# Designing a nanobody against phage tail assembly chaperone G

The target was phage tail assembly chaperone G from Lactobacillales.

Target sequence: MAISISFKVDGKMNTFKKDDIYFSDNIRAVKHTIVQSKFYNSDDPTPEKYEEMQDDFCEMIADIFNNEFSADQFKRGLSLSSHKKAEEIFTLALGGKVKKDEKEKK

Starting nanobody, numbered sequentially: EVQLVESGGGVVQPGGSLRLSCAASGFTISRYYMAWYRQAAGIERELIASISPFDVTFYVDSVKGRFTISRDNSENTMYLQMNSLRAEDTGLYYCARQNGPFAPNGYWGQGTLVTVSS

In silico complex, binder last:
């Protein structure tokens, strides 16, 4: 499954591509869900803890794209449209763990 | 303290529409992933749609194009618009608060029943 993401690097739009989502990408995405759970289950959610969670999201995206860009480059170049695409990539990397129509599987 | 209350279920003919509501209290709905699940008789509860804090939505293939998840942050309420309903859509519909796109965190409503009958 080919994926791509575009964001600004040094003021210029760049597009990064990947030929497929691999099992290592799934593992990395699952690790991020653990970080999300730590934040959302926290009794003391601070702005610093929120930023740590979002920094891990940016690291995950960079890892999925084989670190062709750094998490910091992605974080600094992120627009609202780039963020939506990144969230879609995260969902795809999780493998769409939700079941398809049950009538065909069971 | 945290509560989710579903409403809007009912009996509808195939091809019909319903809108479900999930009223949240004890937390701010816009800060969490939220989701709708459904449970047919004798089957495990299954995710059908989710919405992120940034309004990124996910749908399972069986409902994609027919169902729309949304929320009204001013009313602290999530919605599921269900169009072109089919008999296989019959079941109990639950809203859930989540830690991620597929990660329920233990807060569920009591469910609202949707029956699609010919």
């Amino acid at each position: 499954m080919a994926i791509s993401i575009s964001f600004k690097v040094d003021g210029k739009m760049n597009t990064f591509k990947k030929d497929d989502i691999y099992f290592s990408d799934n593992i990395r995405a699952v690790k991020h869900t653990i970080v999300q759970s730590k934040f959302y289950n926290s009794d003391d959610p601070t702005p610093e803890k929120y930023e740590e969670m979002q920094d891990d999201f940016c690291e995950m995206i960079a890892d999925i794209f084989n670190n062709e860009f750094s998490a910091d480059q992605f974080k600094r170049g992120l627009s609202l449209s780039s963020h939506k695409k990144a969230e879609e990539i995260f969902t795809l990397a999780l493998g769409g763990k939700v079941k398809k129509d049950e009538k065909e599987k069971k | 303290e945290v509560q989710l209350v579903e409403s809007g279920g009912g009996v509808v003919q195939p091809g019909g529409s319903l809108r479900l509501s999930c009223a949240a209290s004890g937390f701010t709905i816009s800060r969490y992933y939220m989701a709708w699940y459904r449970q047919a008789a004798g089957i495990e509860r299954e995710l059908i749609a989710s919405i992120s804090p940034f309004d990124v939505t996910f749908y399972v293939d069986s409902v994609k194009g027919r169902f729309t998840i949304s929320r009204d942050n001013s009313e602290n309420t999530m919605y599921l618009q269900m169009n072109s309903l089919r008999a296989e859509d019959t079941g109990l519909y639950y809203c859930a608060r989540q830690n991620g796109p597929f990660a329920p965190n233990g807060y569920w409503g009591q469910g609202t029943l949707v029956t699609v009958s010919s």

All structures and binding outcomes here were predicted computationally, and none was measured in an assay.

## 1. Arginine 31 to isoleucine

Changing arginine 31 to isoleucine in CDR1 was predicted to enhance affinity. Arg31 had only grazed target Tyr40, whereas Ile31 lay against target Phe39 and made a backbone hydrogen bond to Tyr40. A compact hydrophobic side chain probably suited this aromatic patch better. Binder Tyr33 and Ser52 also settled against target Glu87, and the variant became the template.

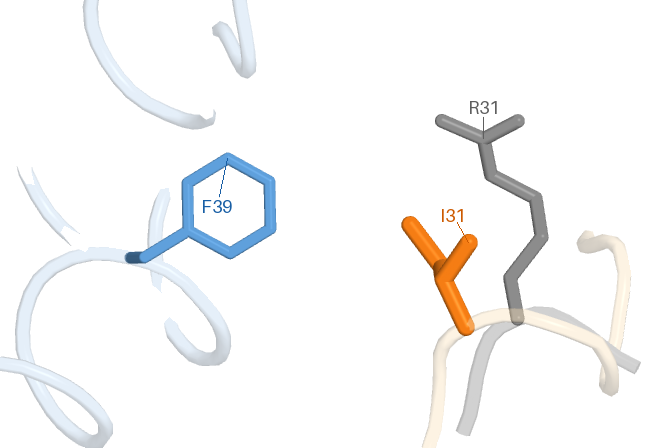
Arginine 31 (gray) to isoleucine (orange), with target Phe39 in blue. Each close-up shows one of several predicted models, with close polar atoms joined by dashes; some don't hold up in repeat predictions, and the text doesn't count them.

## 2. Glutamine 98 to methionine

With methionine replacing glutamine 98 in CDR3, the nanobody was modelled to bind much like the template. Both side chains only brushed target Tyr40, so the extra hydrophobicity apparently had little to act on. The template stayed as it was.

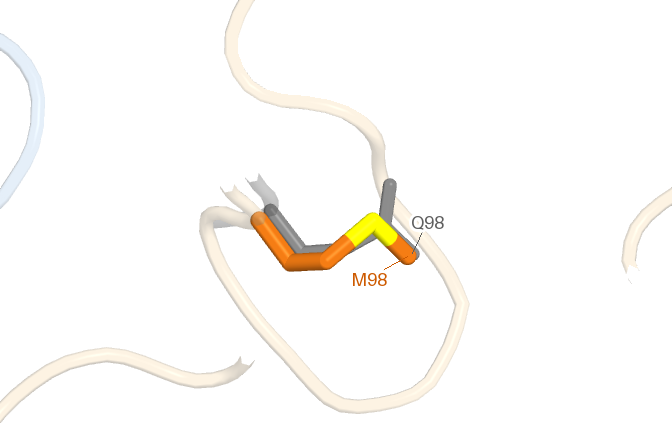
Glutamine 98 to methionine, with no target residue near enough to draw.

## 3. Phenylalanine 54 to serine

One would expect the variant with serine at CDR2 position 54 to bind about as tightly as the template. Phe54 had rested on target His83, while serine, in a shifted pose, only skimmed His83, Lys84 and Glu87. The ring seemed dispensable at this stage, though the template kept it.

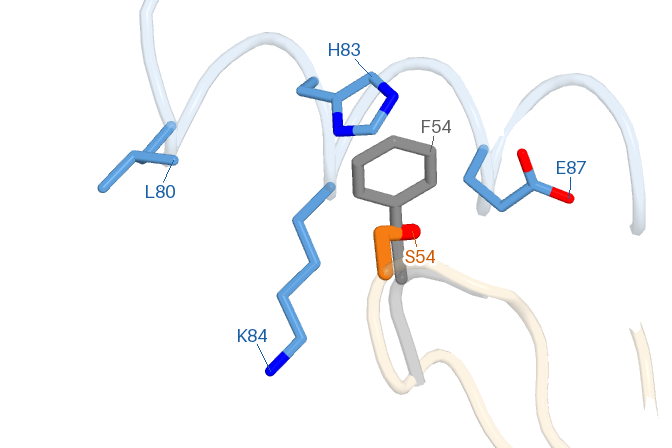
Phenylalanine 54 to serine, with target Leu80, His83, Lys84 and Glu87.

## 4. Tyrosine 33 to phenylalanine

The prediction classed tyrosine 33 to phenylalanine, in CDR1, as affinity-reducing. Tyr33 had hydrogen-bonded to target Gln36 and Glu87 and leaned on both, as well as on Tyr40. Phenylalanine kept only the Tyr40 contact, suggesting that the hydroxyl mattered in this template. Binder Phe54 gained packing with target Glu87 as Ser52 lost it. Tyrosine was retained.

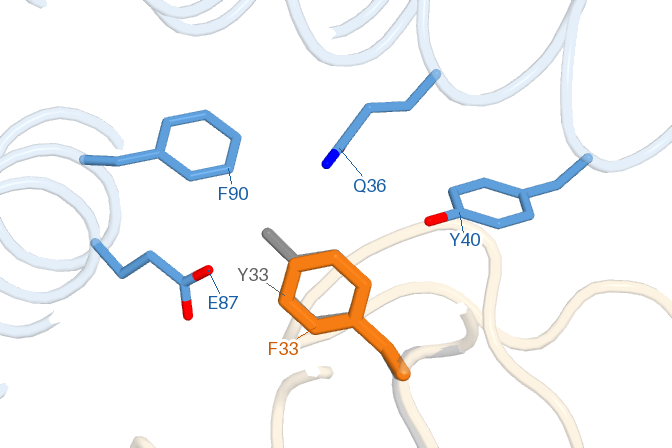
Tyrosine 33 to phenylalanine, with target Gln36, Tyr40, Glu87 and Phe90.

## 5. Phenylalanine 102 to glutamate

The variant with glutamate at CDR3 position 102 showed greatly reduced predicted binding and was dropped. Phe102 had covered target Thr91, Leu94 and Gly96; with glutamate, the nanobody could not be placed reliably. The likely cost was trading a ring for a charge against a largely nonpolar surface.

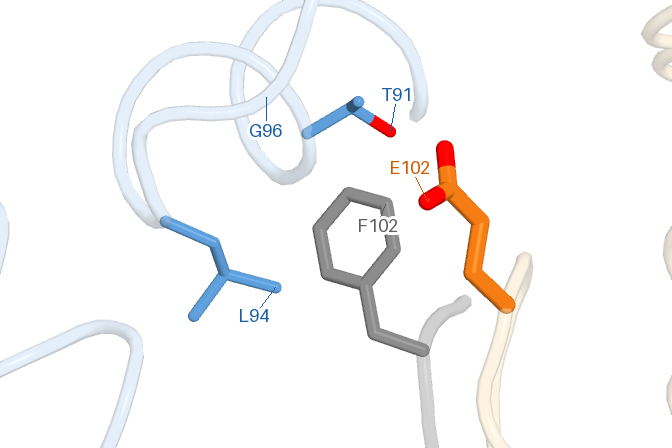
Phenylalanine 102 to glutamate, with target Thr91, Leu94 and Gly96.

## 6. Asparagine 99 to tyrosine

Changing asparagine 99 to tyrosine in CDR3 was predicted to lower affinity sharply. Asn99 had sat against target Ser37 and hydrogen-bonded to it, whereas the variant gave no trustworthy binding geometry. A bulky ring may not have fitted where the small amide met the helix, and asparagine stayed.

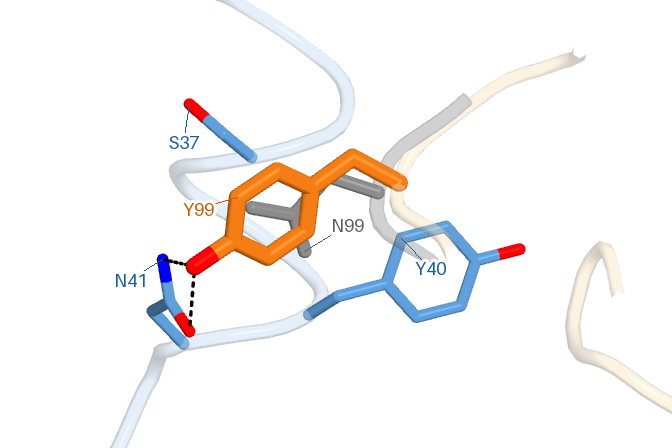
Asparagine 99 to tyrosine, with target Ser37, Tyr40 and Asn41.

## 7. Serine 52 to lysine

With lysine replacing serine 52 in CDR2, the nanobody was modelled to bind far more loosely. Ser52 had been tucked against target Glu87, so a salt bridge might have seemed plausible, but no dependable complex emerged. There was probably too little room for lysine, whatever its charge. Serine was kept.

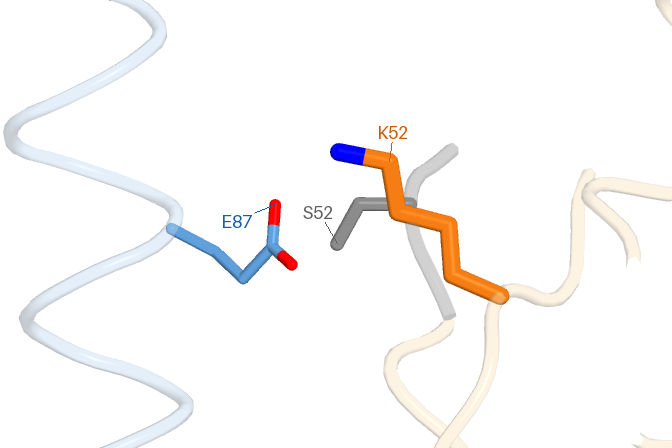
Serine 52 to lysine, with target Glu87.

## 8. Tyrosine 32 to valine

One would expect the variant with valine at CDR1 position 32 to bind more weakly than the template. Tyr32 had lain against target Tyr40, and with valine the nanobody's placement became uncertain. The short, branched side chain presumably could not reproduce tyrosine's fit, and it was not adopted.

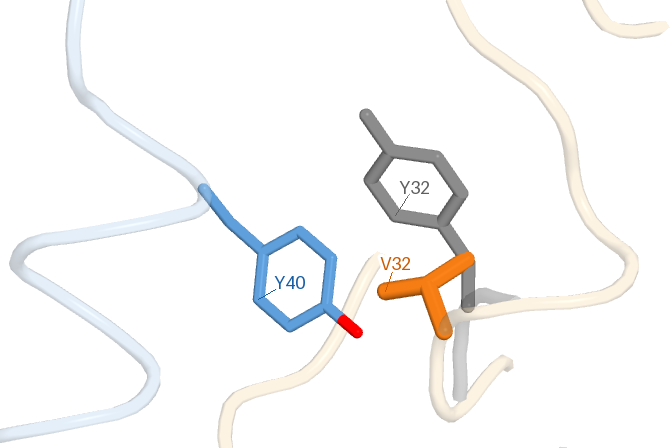
Tyrosine 32 to valine, with target Tyr40.

## 9. Tyrosine 59 to leucine

Tyrosine 59 to leucine, in CDR2, was computed to be affinity-neutral. Tyr59 had contacted target Lys99, while leucine found no lasting partner, and binder Ile31 also lost its packing with target Phe39. These losses did not explain the level outcome. The template was unchanged.

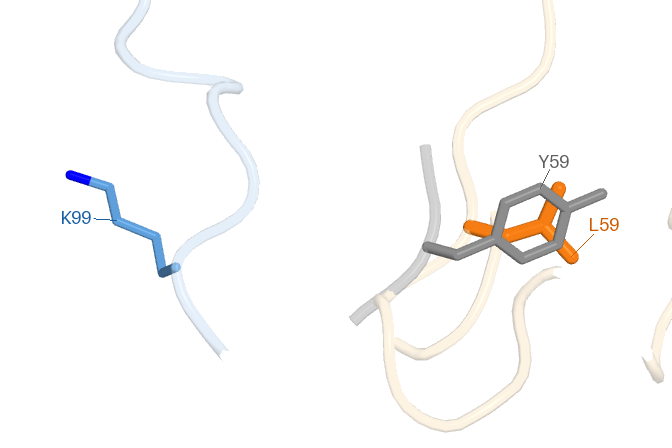
Tyrosine 59 to leucine, with target Lys99.

## 10. Phenylalanine 58 to tyrosine

The variant with tyrosine at CDR2 position 58 showed essentially unchanged predicted binding. Phe58 had just reached target Lys97, and tyrosine lay more fully against it. Either ring appeared to serve, with no evident benefit from the hydroxyl, and phenylalanine remained.

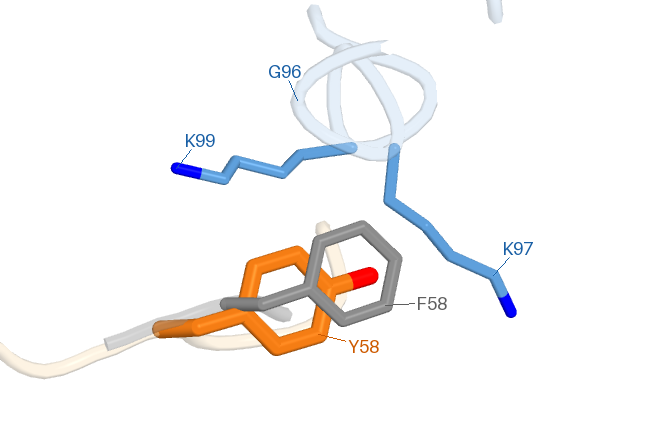
Phenylalanine 58 to tyrosine, with target Gly96, Lys97 and Lys99.

## 11. Valine 56 to alanine

Changing valine 56 to alanine in CDR2 was predicted to enhance affinity. Valine had pressed against target Lys84, Glu87 and Glu88. Alanine kept the first two contacts, and binder Phe58 gained one with target Thr91. Less hydrophobic bulk may have let the loop sit more comfortably on this charged helix face. The substitution joined Ile31 in the template.

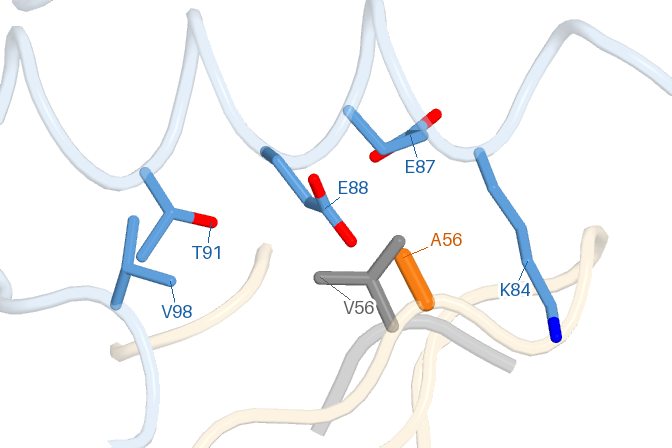
Valine 56 to alanine, with target Lys84, Glu87, Glu88, Thr91 and Val98.

## 12. Aspartate 55 to glycine

With glycine replacing aspartate 55 in CDR2, the nanobody was modelled to bind more tightly. Asp55 had only brushed target Lys84, and glycine made similarly faint contact with Lys84 and Glu87.

The larger changes lay elsewhere. Binder Ser52 and the Phe54 backbone gained hydrogen bonds to target Glu87, and binder Ile31 reached target Tyr50. Meanwhile, binder Tyr33 lost its hydrogen bonds to target Gln36 and Glu87 and its packing with Tyr40. Glycine's backbone freedom, or the removal of a negative charge near Glu87, may have allowed this rearrangement. The variant became the template.

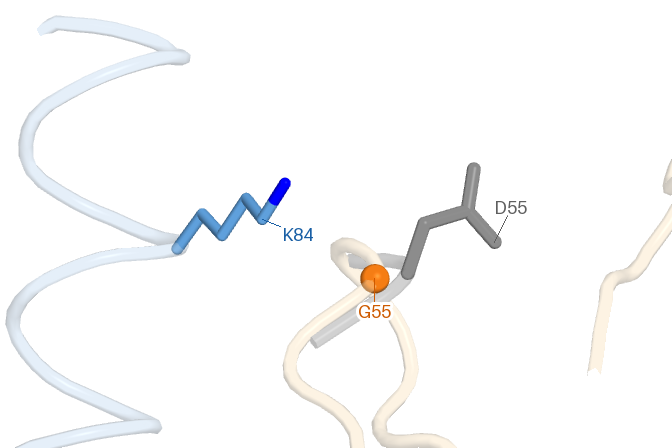
Aspartate 55 to glycine, with target Lys84.

## 13. Proline 53 to threonine

One would expect the variant with threonine at CDR2 position 53 to bind more weakly. Proline had only skimmed target Tyr40 and Glu87, whereas threonine hydrogen-bonded to Glu87. Proline's restraint on the loop was perhaps worth more than the new bond, and the template kept it.

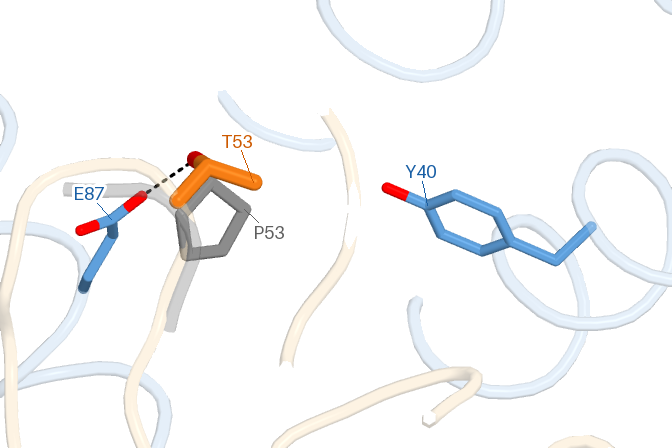
Proline 53 to threonine, with target Tyr40 and Glu87.

## 14. Phenylalanine 58 to glutamate

The prediction classed phenylalanine 58 to glutamate as affinity-reducing. In this template the CDR2 ring had rested on target Lys97. Glutamate lay against target Thr91 instead of pairing with the lysine, the pose moved, and binder Phe102 picked up target Val98. An aromatic surface seemed more useful here than a complementary charge, and Phe58 stayed.

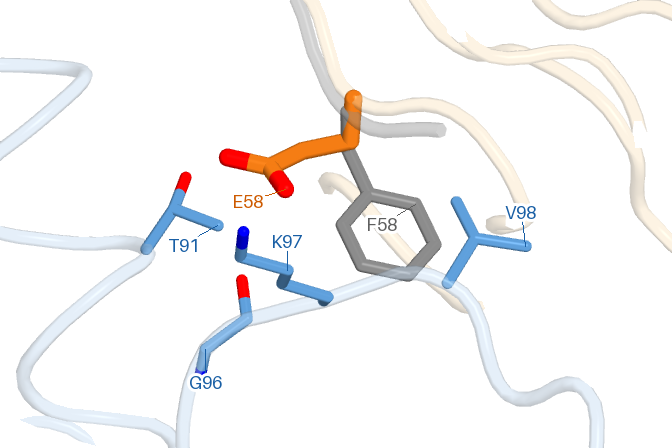
Phenylalanine 58 to glutamate, with target Thr91, Gly96, Lys97 and Val98.

## 15. Alanine 103 to isoleucine

The variant with isoleucine at CDR3 position 103 showed about the same predicted binding as the template. Alanine had no persistent partner; isoleucine reached target Thr33, and binder Asn99 gained a hydrogen bond to target Asn41. The added contacts brought no clear benefit, and the substitution was left out.

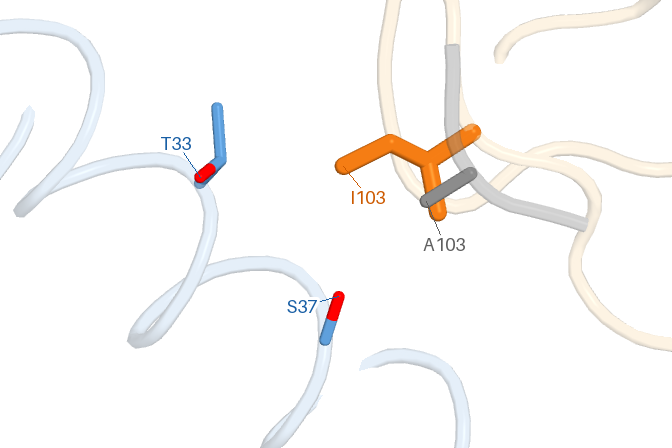
Alanine 103 to isoleucine, with target Thr33 and Ser37.

## 16. Alanine 56 to valine

Returning alanine 56 to valine, now beside Gly55, was predicted to lower affinity greatly. Alanine had contacted target Glu87 and Glu88, and valine added Lys84. Binder Tyr33 regained its hydrogen bond to target Gln36, but target Glu87 lost its packing with binder Ser52 and its bond to the Phe54 backbone. The branched side chain probably disturbed the close seating of CDR2. Alanine was retained.

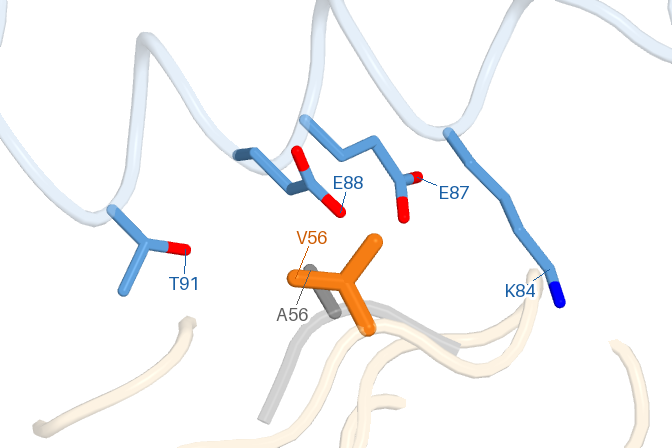
Alanine 56 to valine, with target Lys84, Glu87, Glu88 and Thr91.

## 17. Proline 53 to serine

With serine replacing proline 53, the nanobody was modelled to bind more loosely. Proline's light contacts with target Tyr40 and Glu87 disappeared, the pose changed, and binder Phe54 lost its packing and backbone bond with Glu87. Binder Ala56 traded target Glu88 for Lys84, while binder Tyr33 bonded to target Gln36. As with threonine, the result suggested that proline shaped CDR2, and it stayed.

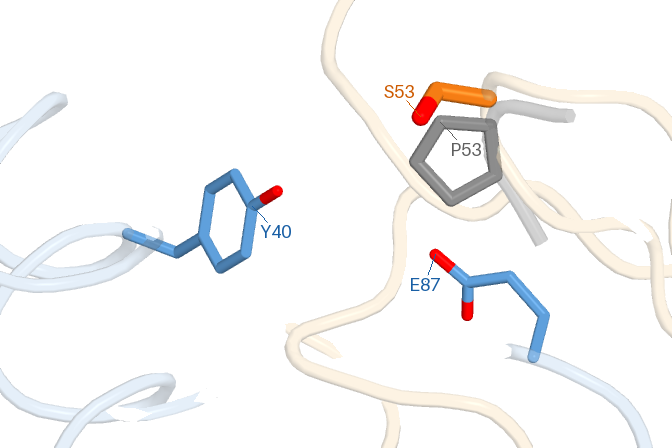
Proline 53 to serine, with target Tyr40 and Glu87.

## 18. Tyrosine 32 to tryptophan

One would expect the variant with tryptophan at CDR1 position 32 to bind more weakly than the template. Both rings lay against target Tyr40, so the contacts did not explain the loss. Together with the valine result, it hinted that tyrosine's particular size or hydroxyl mattered. Tyr32 was kept.

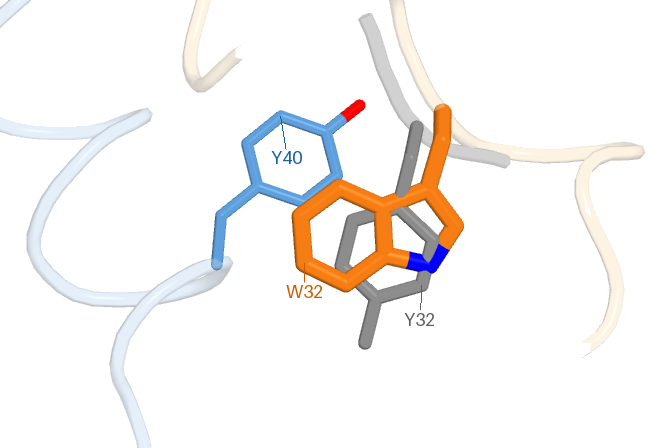
Tyrosine 32 to tryptophan, with target Tyr40.

## 19. Threonine 57 to methionine

Threonine 57 to methionine, in CDR2, was computed to be affinity-neutral. Threonine had grazed target Val98 and Lys99, and methionine grazed target Lys84 instead. Neither appeared to contribute much, and the template stood.

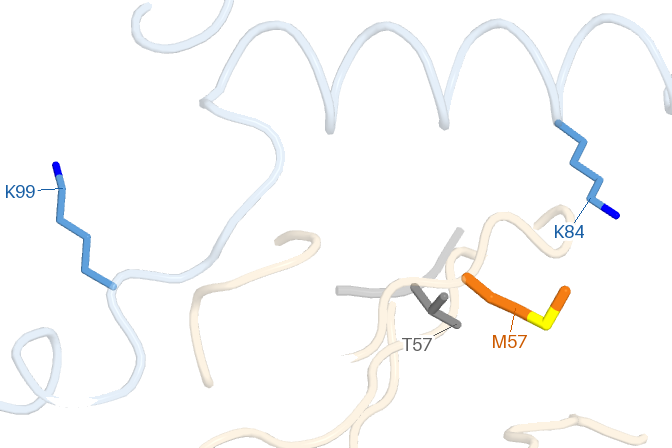
Threonine 57 to methionine, with target Lys84 and Lys99.

## The final design

The best design carried arginine 31 to isoleucine, aspartate 55 to glycine and valine 56 to alanine. It was predicted to bind far better than the start, with moderate confidence in the modelled interface.

Final sequence: EVQLVESGGGVVQPGGSLRLSCAASGFTISIYYMAWYRQAAGIERELIASISPFGATFYVDSVKGRFTISRDNSENTMYLQMNSLRAEDTGLYYCARQNGPFAPNGYWGQGTLVTVSS

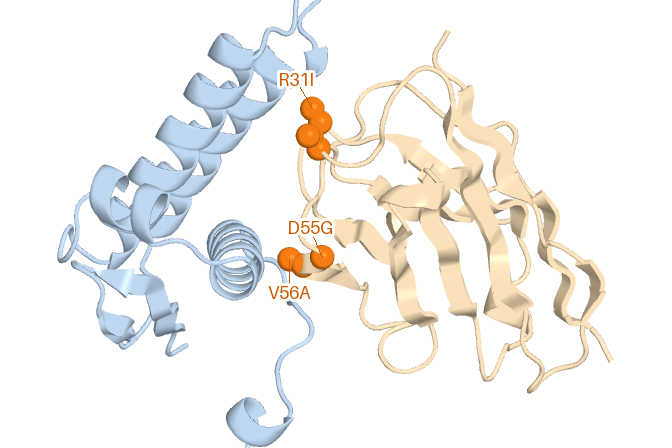
The final complex, with the target pale blue, the binder pale orange and the side chains that differ from the start as orange spheres.

## What this target wants from a binder

Around target Phe39, Tyr40 and Tyr50, the predictions favored hydrophobic isoleucine over arginine at binder position 31, and tyrosine over valine or tryptophan at 32.

Along the charged helix bearing target Glu87, they favored a compact CDR2: serine at 52, proline at 53, glycine at 55 and alanine at 56. In that arrangement, Ser52 and the Phe54 backbone hydrogen-bonded to Glu87. Binder Tyr33 had been preferred to phenylalanine earlier, but was not retested after its bonds were lost. An aromatic ring suited position 58, beside target Lys97.

In CDR3, they favored a small amide at 99 against target Ser37, and Phe102, alongside Pro101, on the surface around target Phe90, Thr91 and Leu94. Binder Asn105 hydrogen-bonded to target Asn41 and the Tyr40 backbone, although neither it nor Pro101 was varied.

The predictions argued most strongly against lysine at 52, valine at 56 beside Gly55, tyrosine at 99 and glutamate at 102. More hydrophobic side chains at 57, 98 and 103 offered no clear gain.